A tryptophan on one of the target's loops is the most distinctive residue of this site, offering a broad aromatic face for a binder to cover. The target is an ester cyclase from Aliterella atlantica, and the binder is a nanobody.

Target sequence: MNQKNVDALDNLIAADVVTHGDALIPTVWGREAVKNGIKALLAAFPNVQFTVERLFAEVDKVVVHVRANGTHTGAWLGAAPTNRDMVWNASAIARFVDGKLVEVWIIQDELGMMQQLGLIPTPGQQ

Starting nanobody: QVQLVESGGGSVQAGGSLRLSCAASGYTDSIDDMGWFRQAPGKEREGVAALNPDRGSTYYADSVKGRFTVSLDNAKNTVYLQMNSLKPEDTALYYCAAVLKPDERTRYLGSAVYWGQGTQVTVSA

A model of the two together, with the target as the first chain:
Amino acid sequence: MNQKNVDALDNLIAADVVTHGDALIPTVWGREAVKNGIKALLAAFPNVQFTVERLFAEVDKVVVHVRANGTHTGAWLGAAPTNRDMVWNASAIARFVDGKLVEVWIIQDELGMMQQLGLIPTPGQQ
Amino acid sequence: QVQLVESGGGSVQAGGSLRLSCAASGYTDSIDDMGWFRQAPGKEREGVAALNPDRGSTYYADSVKGRFTVSLDNAKNTVYLQMNSLKPEDTALYYCAAVLKPDERTRYLGSAVYWGQGTQVTVSA
């Protein structure tokens, strides 16, 4: 894996792509910001793997549902590494124009991630 | 249903400053984030800076960090871009953009992003 893998996104992602935010993760503005977010994820979870579990397409949109797994060995969301193994689910709706990604809506199990990291309590855990 | 009007563009020498404004009107309660993209001649439109007023969070492209500041006047639904220490490579058409909240009143759209028409910034050496 090398720097060219991230740079290959220039051919797949529009320079003015917008990734819609949620309560925890702010909206991401532009391809370079998307690339920086990916780099931050890889720095926090160097061994992260995504398994596509569901995939649907309609006209200009693709919906993907993935399972992610990785070990938390770098800073994430302001938290120091915990060295915990994590598994979480995420879904995305991706809109394409002329073969390039222009808009994304992501939902991921952020509560579950924070619970596995020990940042917030797991319900029923004592 | 949302209209965005940019202003404040113009010509300036390198090292100078400009302040861009983007006023939103129409169904402005639907707006979540506001920000700026730019397109230099012969290049793709790229993200510059953005602000989410409810979270107070900001984004800045690496090329403008420390030189540009985004801010918001919530009462006027107006986002500003203060551009200091301008360089010739900042020459571009600057677009305001607004990202809509997921809301039953902002239902079905092909895109949830609204764009202004752009305002020209020219920085001479």

Numbering runs sequentially along each chain rather than following an antibody scheme. All structures and binding effects here are computed, not measured, and may be mistaken.

At the start, the tryptophan, Trp29, lies against the binder's Asp33, Phe37, Ala50, Tyr59, Ala97 and Val99. Nearby, the framework residue Glu44 forms salt bridges with the target's Arg31 and Lys100, and framework Arg45 pairs with the target's Asp16. Each trial modifies the working design, meaning the best one so far.

## Trial 1: D32R/P53V

The binder's Asp32 in CDR1 and Pro53 in CDR2 have no lasting contact with the target. For D32R/P53V, the binding prediction is essentially unchanged, so the working design stays. Arg32 hydrogen-bonds to the backbone of target Gly21, while Val53 touches nothing consistently. Small losses elsewhere, including binder Arg55's packing against target Ala23, may offset the new bond.

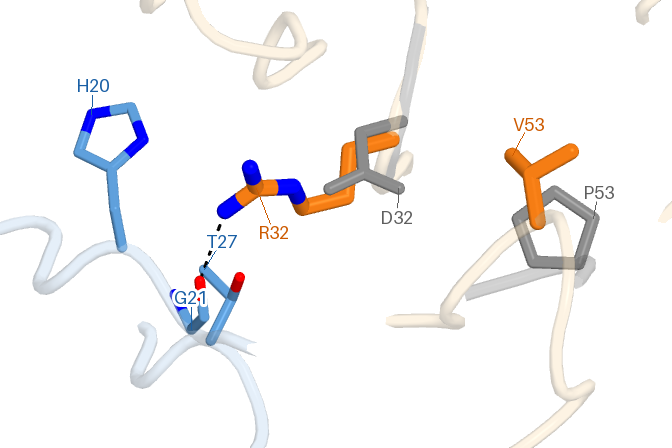
D32R/P53V near target His20, Gly21 and Thr27, with old side chains gray, new ones orange and target residues blue. Here and below, any dashes link polar atoms that lie close in one sampled model; the description keeps to bonds found in a majority of the models.

## Trial 2: A50P/R55S/Y59W/L100E

In CDR2, Ala50 rests on the target's Trp29, Tyr59 on Trp29 and Ala33, and Arg55 hydrogen-bonds to the backbone of Asp22 and Ile25. Leu100 in CDR3 grazes target His20. A50P/R55S/Y59W/L100E may make the binder far less potent than the working design, and is dropped. No reliable pose emerges. Reshaping two of the tryptophan's neighbours could be responsible, but the changes cannot be separated.

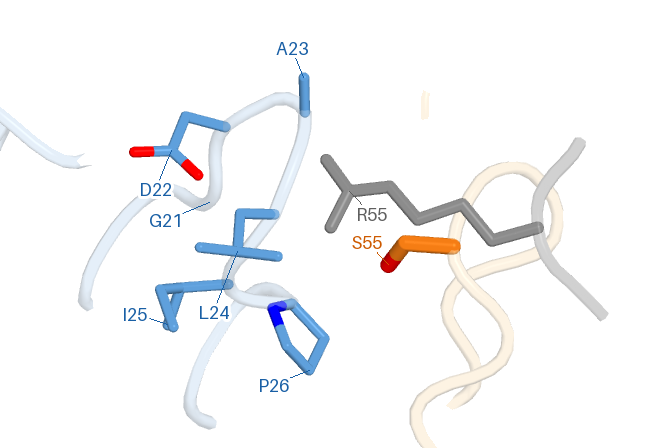
R55S laid onto the earlier pose, beside target Gly21 through Pro26.

## Trial 3: A50I/R55F

The binder's Ala50 lies against target Trp29, and Arg55 reaches the loop around Ala23. With A50I/R55F in place, the target is predicted to be engaged far worse, and the pair is discarded. The complex cannot be placed with confidence. A branched isoleucine may crowd the tryptophan, and phenylalanine cannot donate arginine's hydrogen bonds.

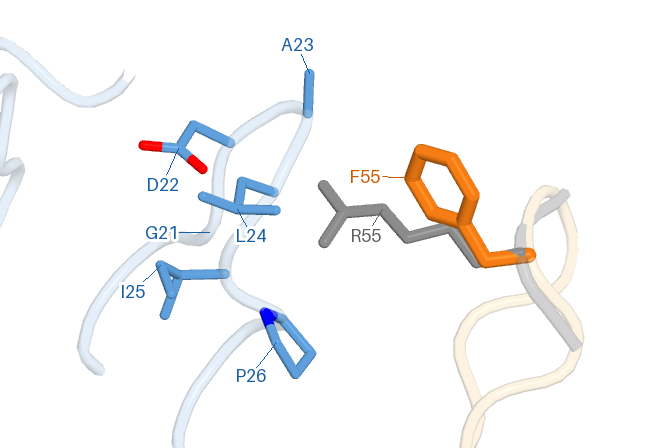
R55F laid onto the earlier pose, beside target Gly21 through Pro26.

## Trial 4: M34W/A50F/R55W/A97L

The binder's Met34 brushes target Trp29, Ala50 and Ala97 sit against it, and Arg55 bonds to the nearby loop backbone. For M34W/A50F/R55W/A97L, computed binding is greatly weakened, and nothing is kept. There is no trustworthy pose to inspect. Adding so much bulk around an already large ring plausibly leaves it no room.

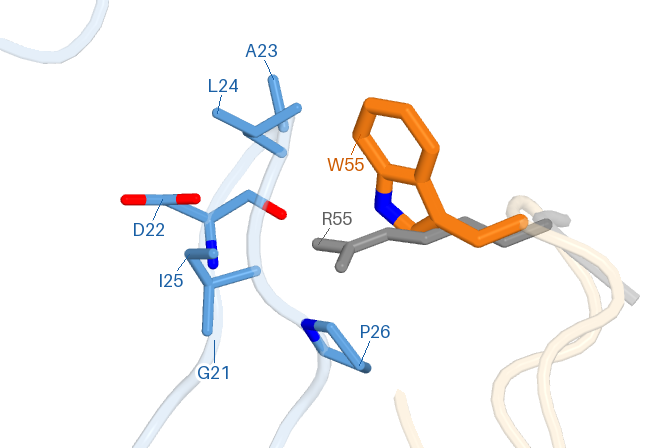
R55W laid onto the earlier pose, beside target Gly21 through Pro26.

## Trial 5: D32R/A112K

The binder's Asp32 has no stable contact, while Ala112 in CDR3 hydrogen-bonds through its backbone to target Glu103. D32R/A112K may render the binder more potent, and it becomes the working design.

Arg32 only skims the target's Gly21 and Thr27, and Lys112 skims His20. Elsewhere, binder Met34 gains a backbone hydrogen bond to Trp29 and Asn52 settles against Pro26, though CDR3 loses bonds to Arg95 and Glu103. Added positive charge may suit a surface bearing Asp22 and Glu103, but neither new residue forms a salt bridge. Trial 1 hints that Arg32 is insufficient alone, although it had a different companion there.

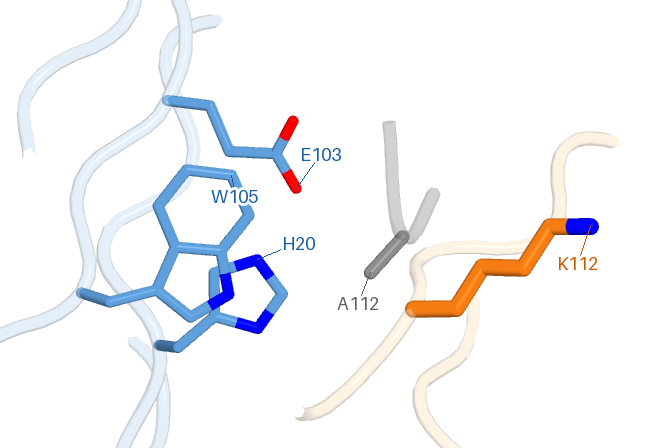
A112K with target His20, Glu103 and Trp105.

## Trial 6: M34L/G35L/R55W/A97F

The binder's Met34 bonds to target Trp29 through its backbone, Gly35 grazes the ring and Ala97 packs against it. Arg55 contacts target Ala23 and Pro26. With M34L/G35L/R55W/A97F in place, modelled engagement is far worse, and the set is dropped.

The pose shifts. Leu35 meets the target's Thr27 and Trp29, Trp55 lies along Ala23 to Pro26, Phe97 rests on Val18, and Leu34 loses touch. The framework gives up Glu44's salt bridge to Lys100 and Arg45's backbone bond to Asp16. The new hydrophobic contacts seem to come at the price of these polar anchors.

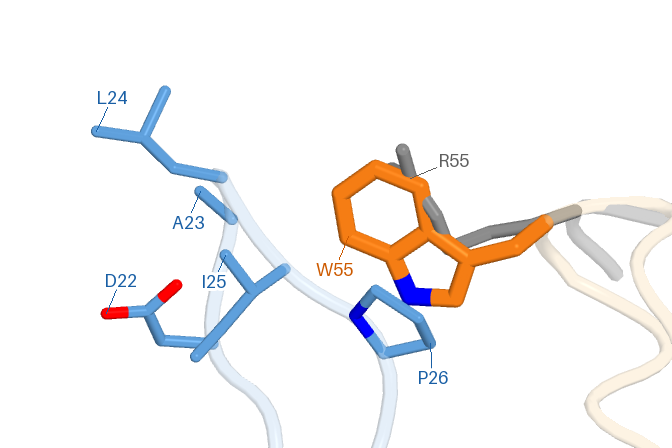
R55W beside target Asp22 through Pro26, with the old binder laid onto the new pose.

## Trial 7: D33E/V99I/T106S/V113L

The binder's Asp33 hydrogen-bonds to target Thr27 and touches Trp29. Val99 also meets Trp29, Val113 meets both it and Val18, and Thr106 has no regular partner. For D33E/V99I/T106S/V113L, predicted binding falls sharply, so the working design stands. No dependable pose is found. Each contacting residue grows by just one carbon, which together may overfill a snug interface.

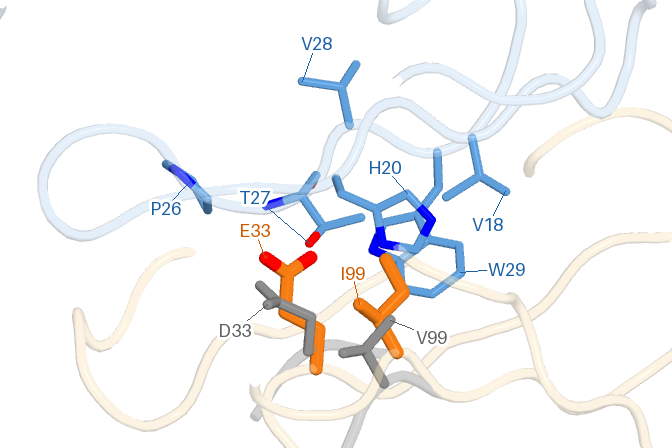
D33E/V99I laid onto the earlier pose, near target Val18, His20 and Pro26 through Trp29.

## Trial 8: D33R/G35D/R55T/S111T

The binder's Asp33 holds target Thr27, Gly35 lies at the edge of Trp29, Arg55 bonds to Ala23, and Ser111 bonds to His20 and Trp105. D33R/G35D/R55T/S111T may leave the binder much less potent, and is set aside. Its placement is uncertain. Arginine is a poor substitute for a short hydrogen-bond acceptor, and Asp35 could bury a charge beside the tryptophan.

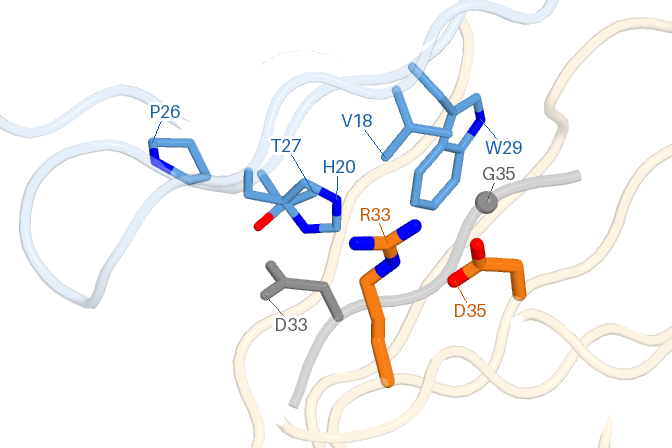
D33R/G35D with target Val18, His20, Pro26, Thr27 and Trp29.

## Trial 9: V99L/S111N

In CDR3, Val99 presses against target Trp29, and Ser111 hydrogen-bonds to His20 and, through its backbone, to Trp105. With V99L/S111N in place, the target is expected to be engaged far worse, and neither change is kept. No convincing pose results. Both replacements preserve the general chemistry but are longer, which suggests that shape matters at one or both positions.

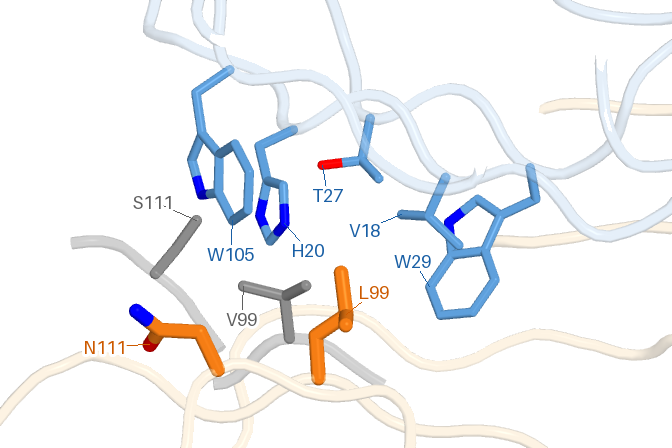
V99L/S111N with target Val18, His20, Thr27, Trp29 and Trp105.

## Trial 10: N52D/R55G/D103T/E104P

The binder's Asn52 and Arg55 both lean on target Pro26, and Arg55 bonds to the Ala23 backbone. Its Asp103 and Glu104, in CDR3, make no persistent contact. For N52D/R55G/D103T/E104P, predicted binding improves, and all four changes enter the working design.

Asp52 only brushes Pro26, and the other new residues have no steady partner. However, binder Arg32 now lies against the target's Gly21 and Asp22, and Tyr59 against Glu32, while Met34 and Val113 lose their hold on Trp29. Removing the long Arg55 may let the loops resettle, or proline may stiffen CDR3, but no single change can be credited. Arg55 proves dispensable here, so its loss alone is a doubtful explanation for the earlier setbacks.

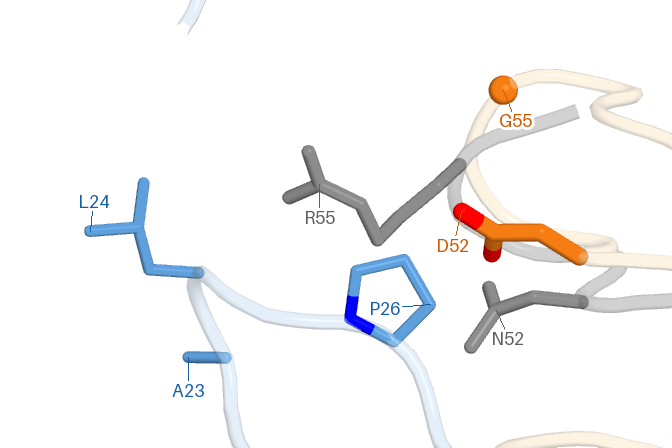
N52D/R55G with target Ala23, Leu24 and Pro26.

## Trial 11: D33E/A97F/V99I/K112T

The binder's Asp33 now bonds to both the backbone and side chain of target Thr27. Ala97 and Val99 flank Trp29, and Lys112 lightly touches His20 and Glu103. D33E/A97F/V99I/K112T may render the binder far less potent, and is not adopted. The prediction gives no reliable pose. As in trials 4 and 7, crowding around the tryptophan is a reasonable suspect.

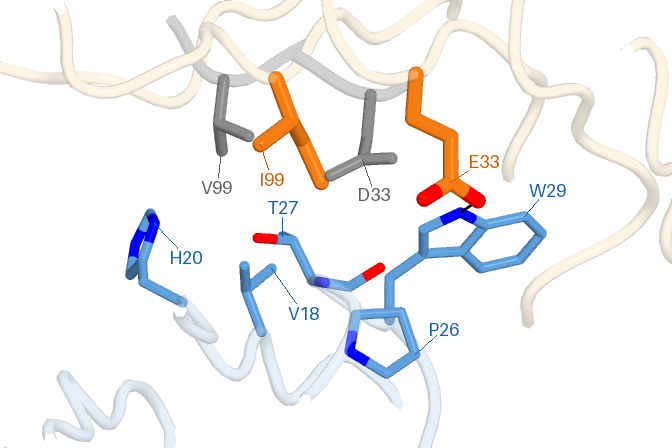
D33E/V99I with target Val18, His20, Pro26, Thr27 and Trp29.

## Trial 12: D52N/P53V

The binder's Asp52 grazes target Pro26, and Pro53 has no consistent contact. With D52N/P53V in place, the target is predicted to be engaged about equally well, so the working design is retained. Asn52 packs against Pro26 again, Val53 stays clear, and binder Tyr59 leaves target Glu32. These positions appear tolerant, and the charge at 52 probably did not drive the gain in trial 10.

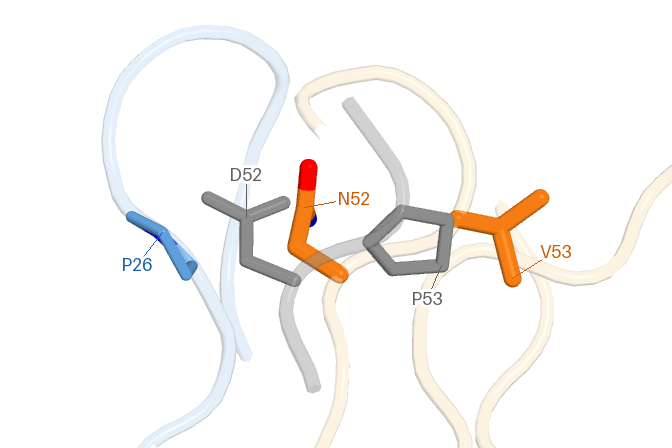
D52N/P53V beside target Pro26.

## Trial 13: R32F/D33V/G35F/V99T

The binder's Arg32 lies on target Gly21 and Asp22, Asp33 bonds to Thr27, Gly35 borders Trp29, and Val99 touches both Thr27 and Trp29. For R32F/D33V/G35F/V99T, computed binding is much weaker, and the set is discarded. No credible pose remains. Valine cannot make Asp33's side-chain hydrogen bonds, and a phenyl ring at 35 may obstruct the tryptophan.

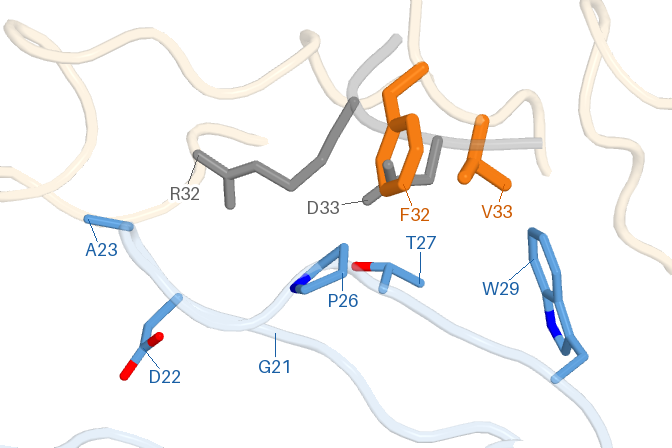
R32F/D33V with target Gly21, Asp22, Ala23, Pro26, Thr27 and Trp29.

## Trial 14: P53V/G110S

Neither Pro53 nor Gly110 of the binder holds a steady contact. P53V/G110S may make the binder less potent, and is left behind. Ser110 just reaches target His20, and binder Asp62 gains a backbone bond to target Glu32 while bringing their negative charges close. Since P53V appeared in two neutral trials, suspicion falls on losing glycine's flexibility, though the contacts do not settle it.

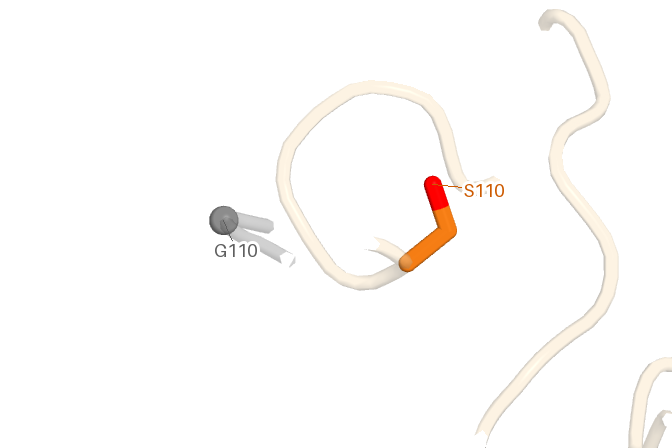
G110S with the old binder laid onto the new pose and no target residue close enough to draw.

## Trial 15: D33E/D52N/Y59M/S111T

The binder's Asp33 bonds to target Thr27, Asp52 skims Pro26, Tyr59 covers Glu32 and Ala33, and Ser111's backbone bonds to Trp105. With D33E/D52N/Y59M/S111T in place, modelled engagement is worse, so the working design holds.

Glu33 preserves the Thr27 bonds, showing that glutamate can fit, and Asn52 rests on Pro26. Met59 reaches only Ala33, and Thr111 packs against His20 and Trp105 without the backbone bond. Binder Arg32 also leaves Gly21 and Asp22, while Asp62 approaches the like-charged target Glu32. These small costs may add up.

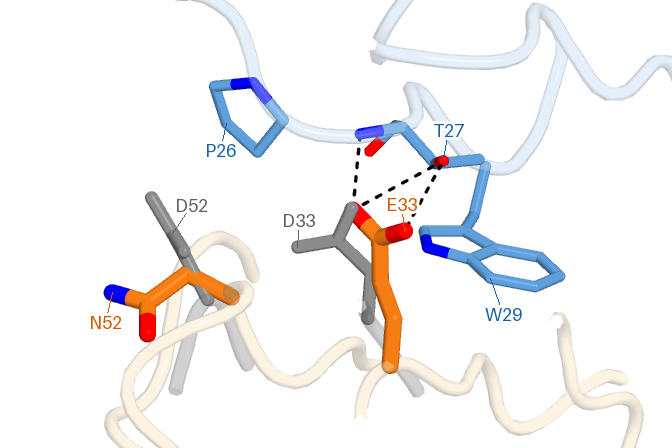
D33E/D52N with target Pro26, Thr27 and Trp29.

## Trial 16: A98P/V113T

In CDR3, Ala98 is at the fringe of target Trp29, and Val113 sits against Val18. For A98P/V113T, predicted binding drops steeply, and the pair is dropped. The binder cannot be positioned reliably. Proline may distort the base of CDR3, while threonine puts a hydroxyl into a hydrophobic contact.

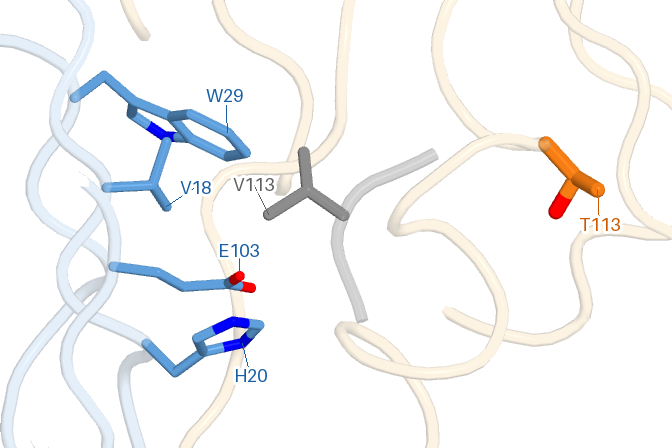
V113T laid onto the earlier pose, with target Val18, His20, Trp29 and Glu103.

## Trial 17: R32E/K112N

The binder's Arg32 rests on target Gly21 and Asp22, and Lys112 is in light contact with His20 and Glu103. R32E/K112N may render the binder far less potent, and is not carried forward.

Glu32 has no stable partner, perhaps because target Asp22 repels it. Asn112 bonds to the target's Glu103 and Trp105, and Ser111 to Arg95 and Glu103, yet Asp33 loses its bond to the Thr27 backbone and Ala97 leaves Trp29. Extra bonds at the edge apparently cannot repay a loosened centre.

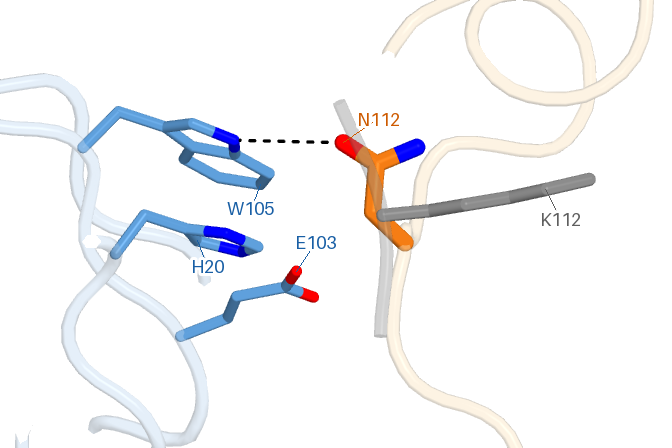
K112N with target His20, Glu103 and Trp105.

## What the predictions favor

The best design overall comes from trial 10 and carries D32R/N52D/R55G/D103T/E104P/A112K. Its predicted binding is far better than the start's, and its modelled interface is moderately confident.

Final nanobody: QVQLVESGGGSVQAGGSLRLSCAASGYTDSIRDMGWFRQAPGKEREGVAALDPDGGSTYYADSVKGRFTVSLDNAKNTVYLQMNSLKPEDTALYYCAAVLKPTPRTRYLGSKVYWGQGTQVTVSA

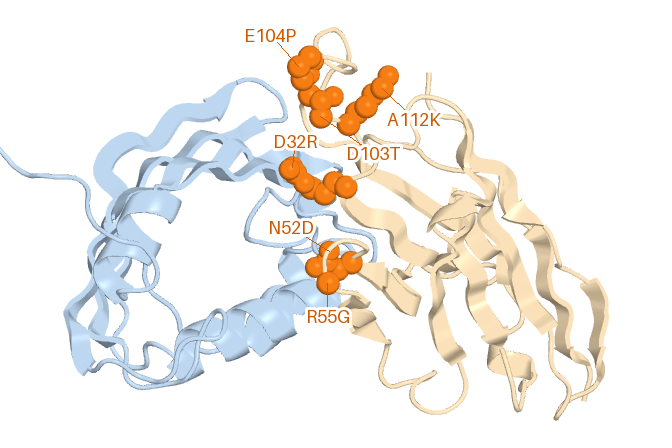
The final complex, with the target pale blue, the binder pale orange and side chains that differ from the start as orange spheres.

The predictions favor a close fit around target Trp29, using the binder's Phe37 and the compact Ala50, Ala97 and Val99, with glycine left at 35. They favor an acid at binder position 33 to hydrogen-bond with Thr27, and a valine at 113 against Val18. Framework Glu44 and Arg45 supply complementary charges to the target's Arg31, Lys100 and Asp16. At the rim, binder Tyr59 covers target Glu32 and Ala33, Ser111's backbone bonds to Trp105, and positive residues at 32 and 112 are favored as a pair. Binder positions 52 and 53 seem tolerant, and 55 needs no side chain.

Because the changes came in groups, these preferences are inferences. The predictions argue most consistently against adding bulk around Trp29, and against trading the bonds to Thr27 or the framework's polar anchors for new contacts elsewhere.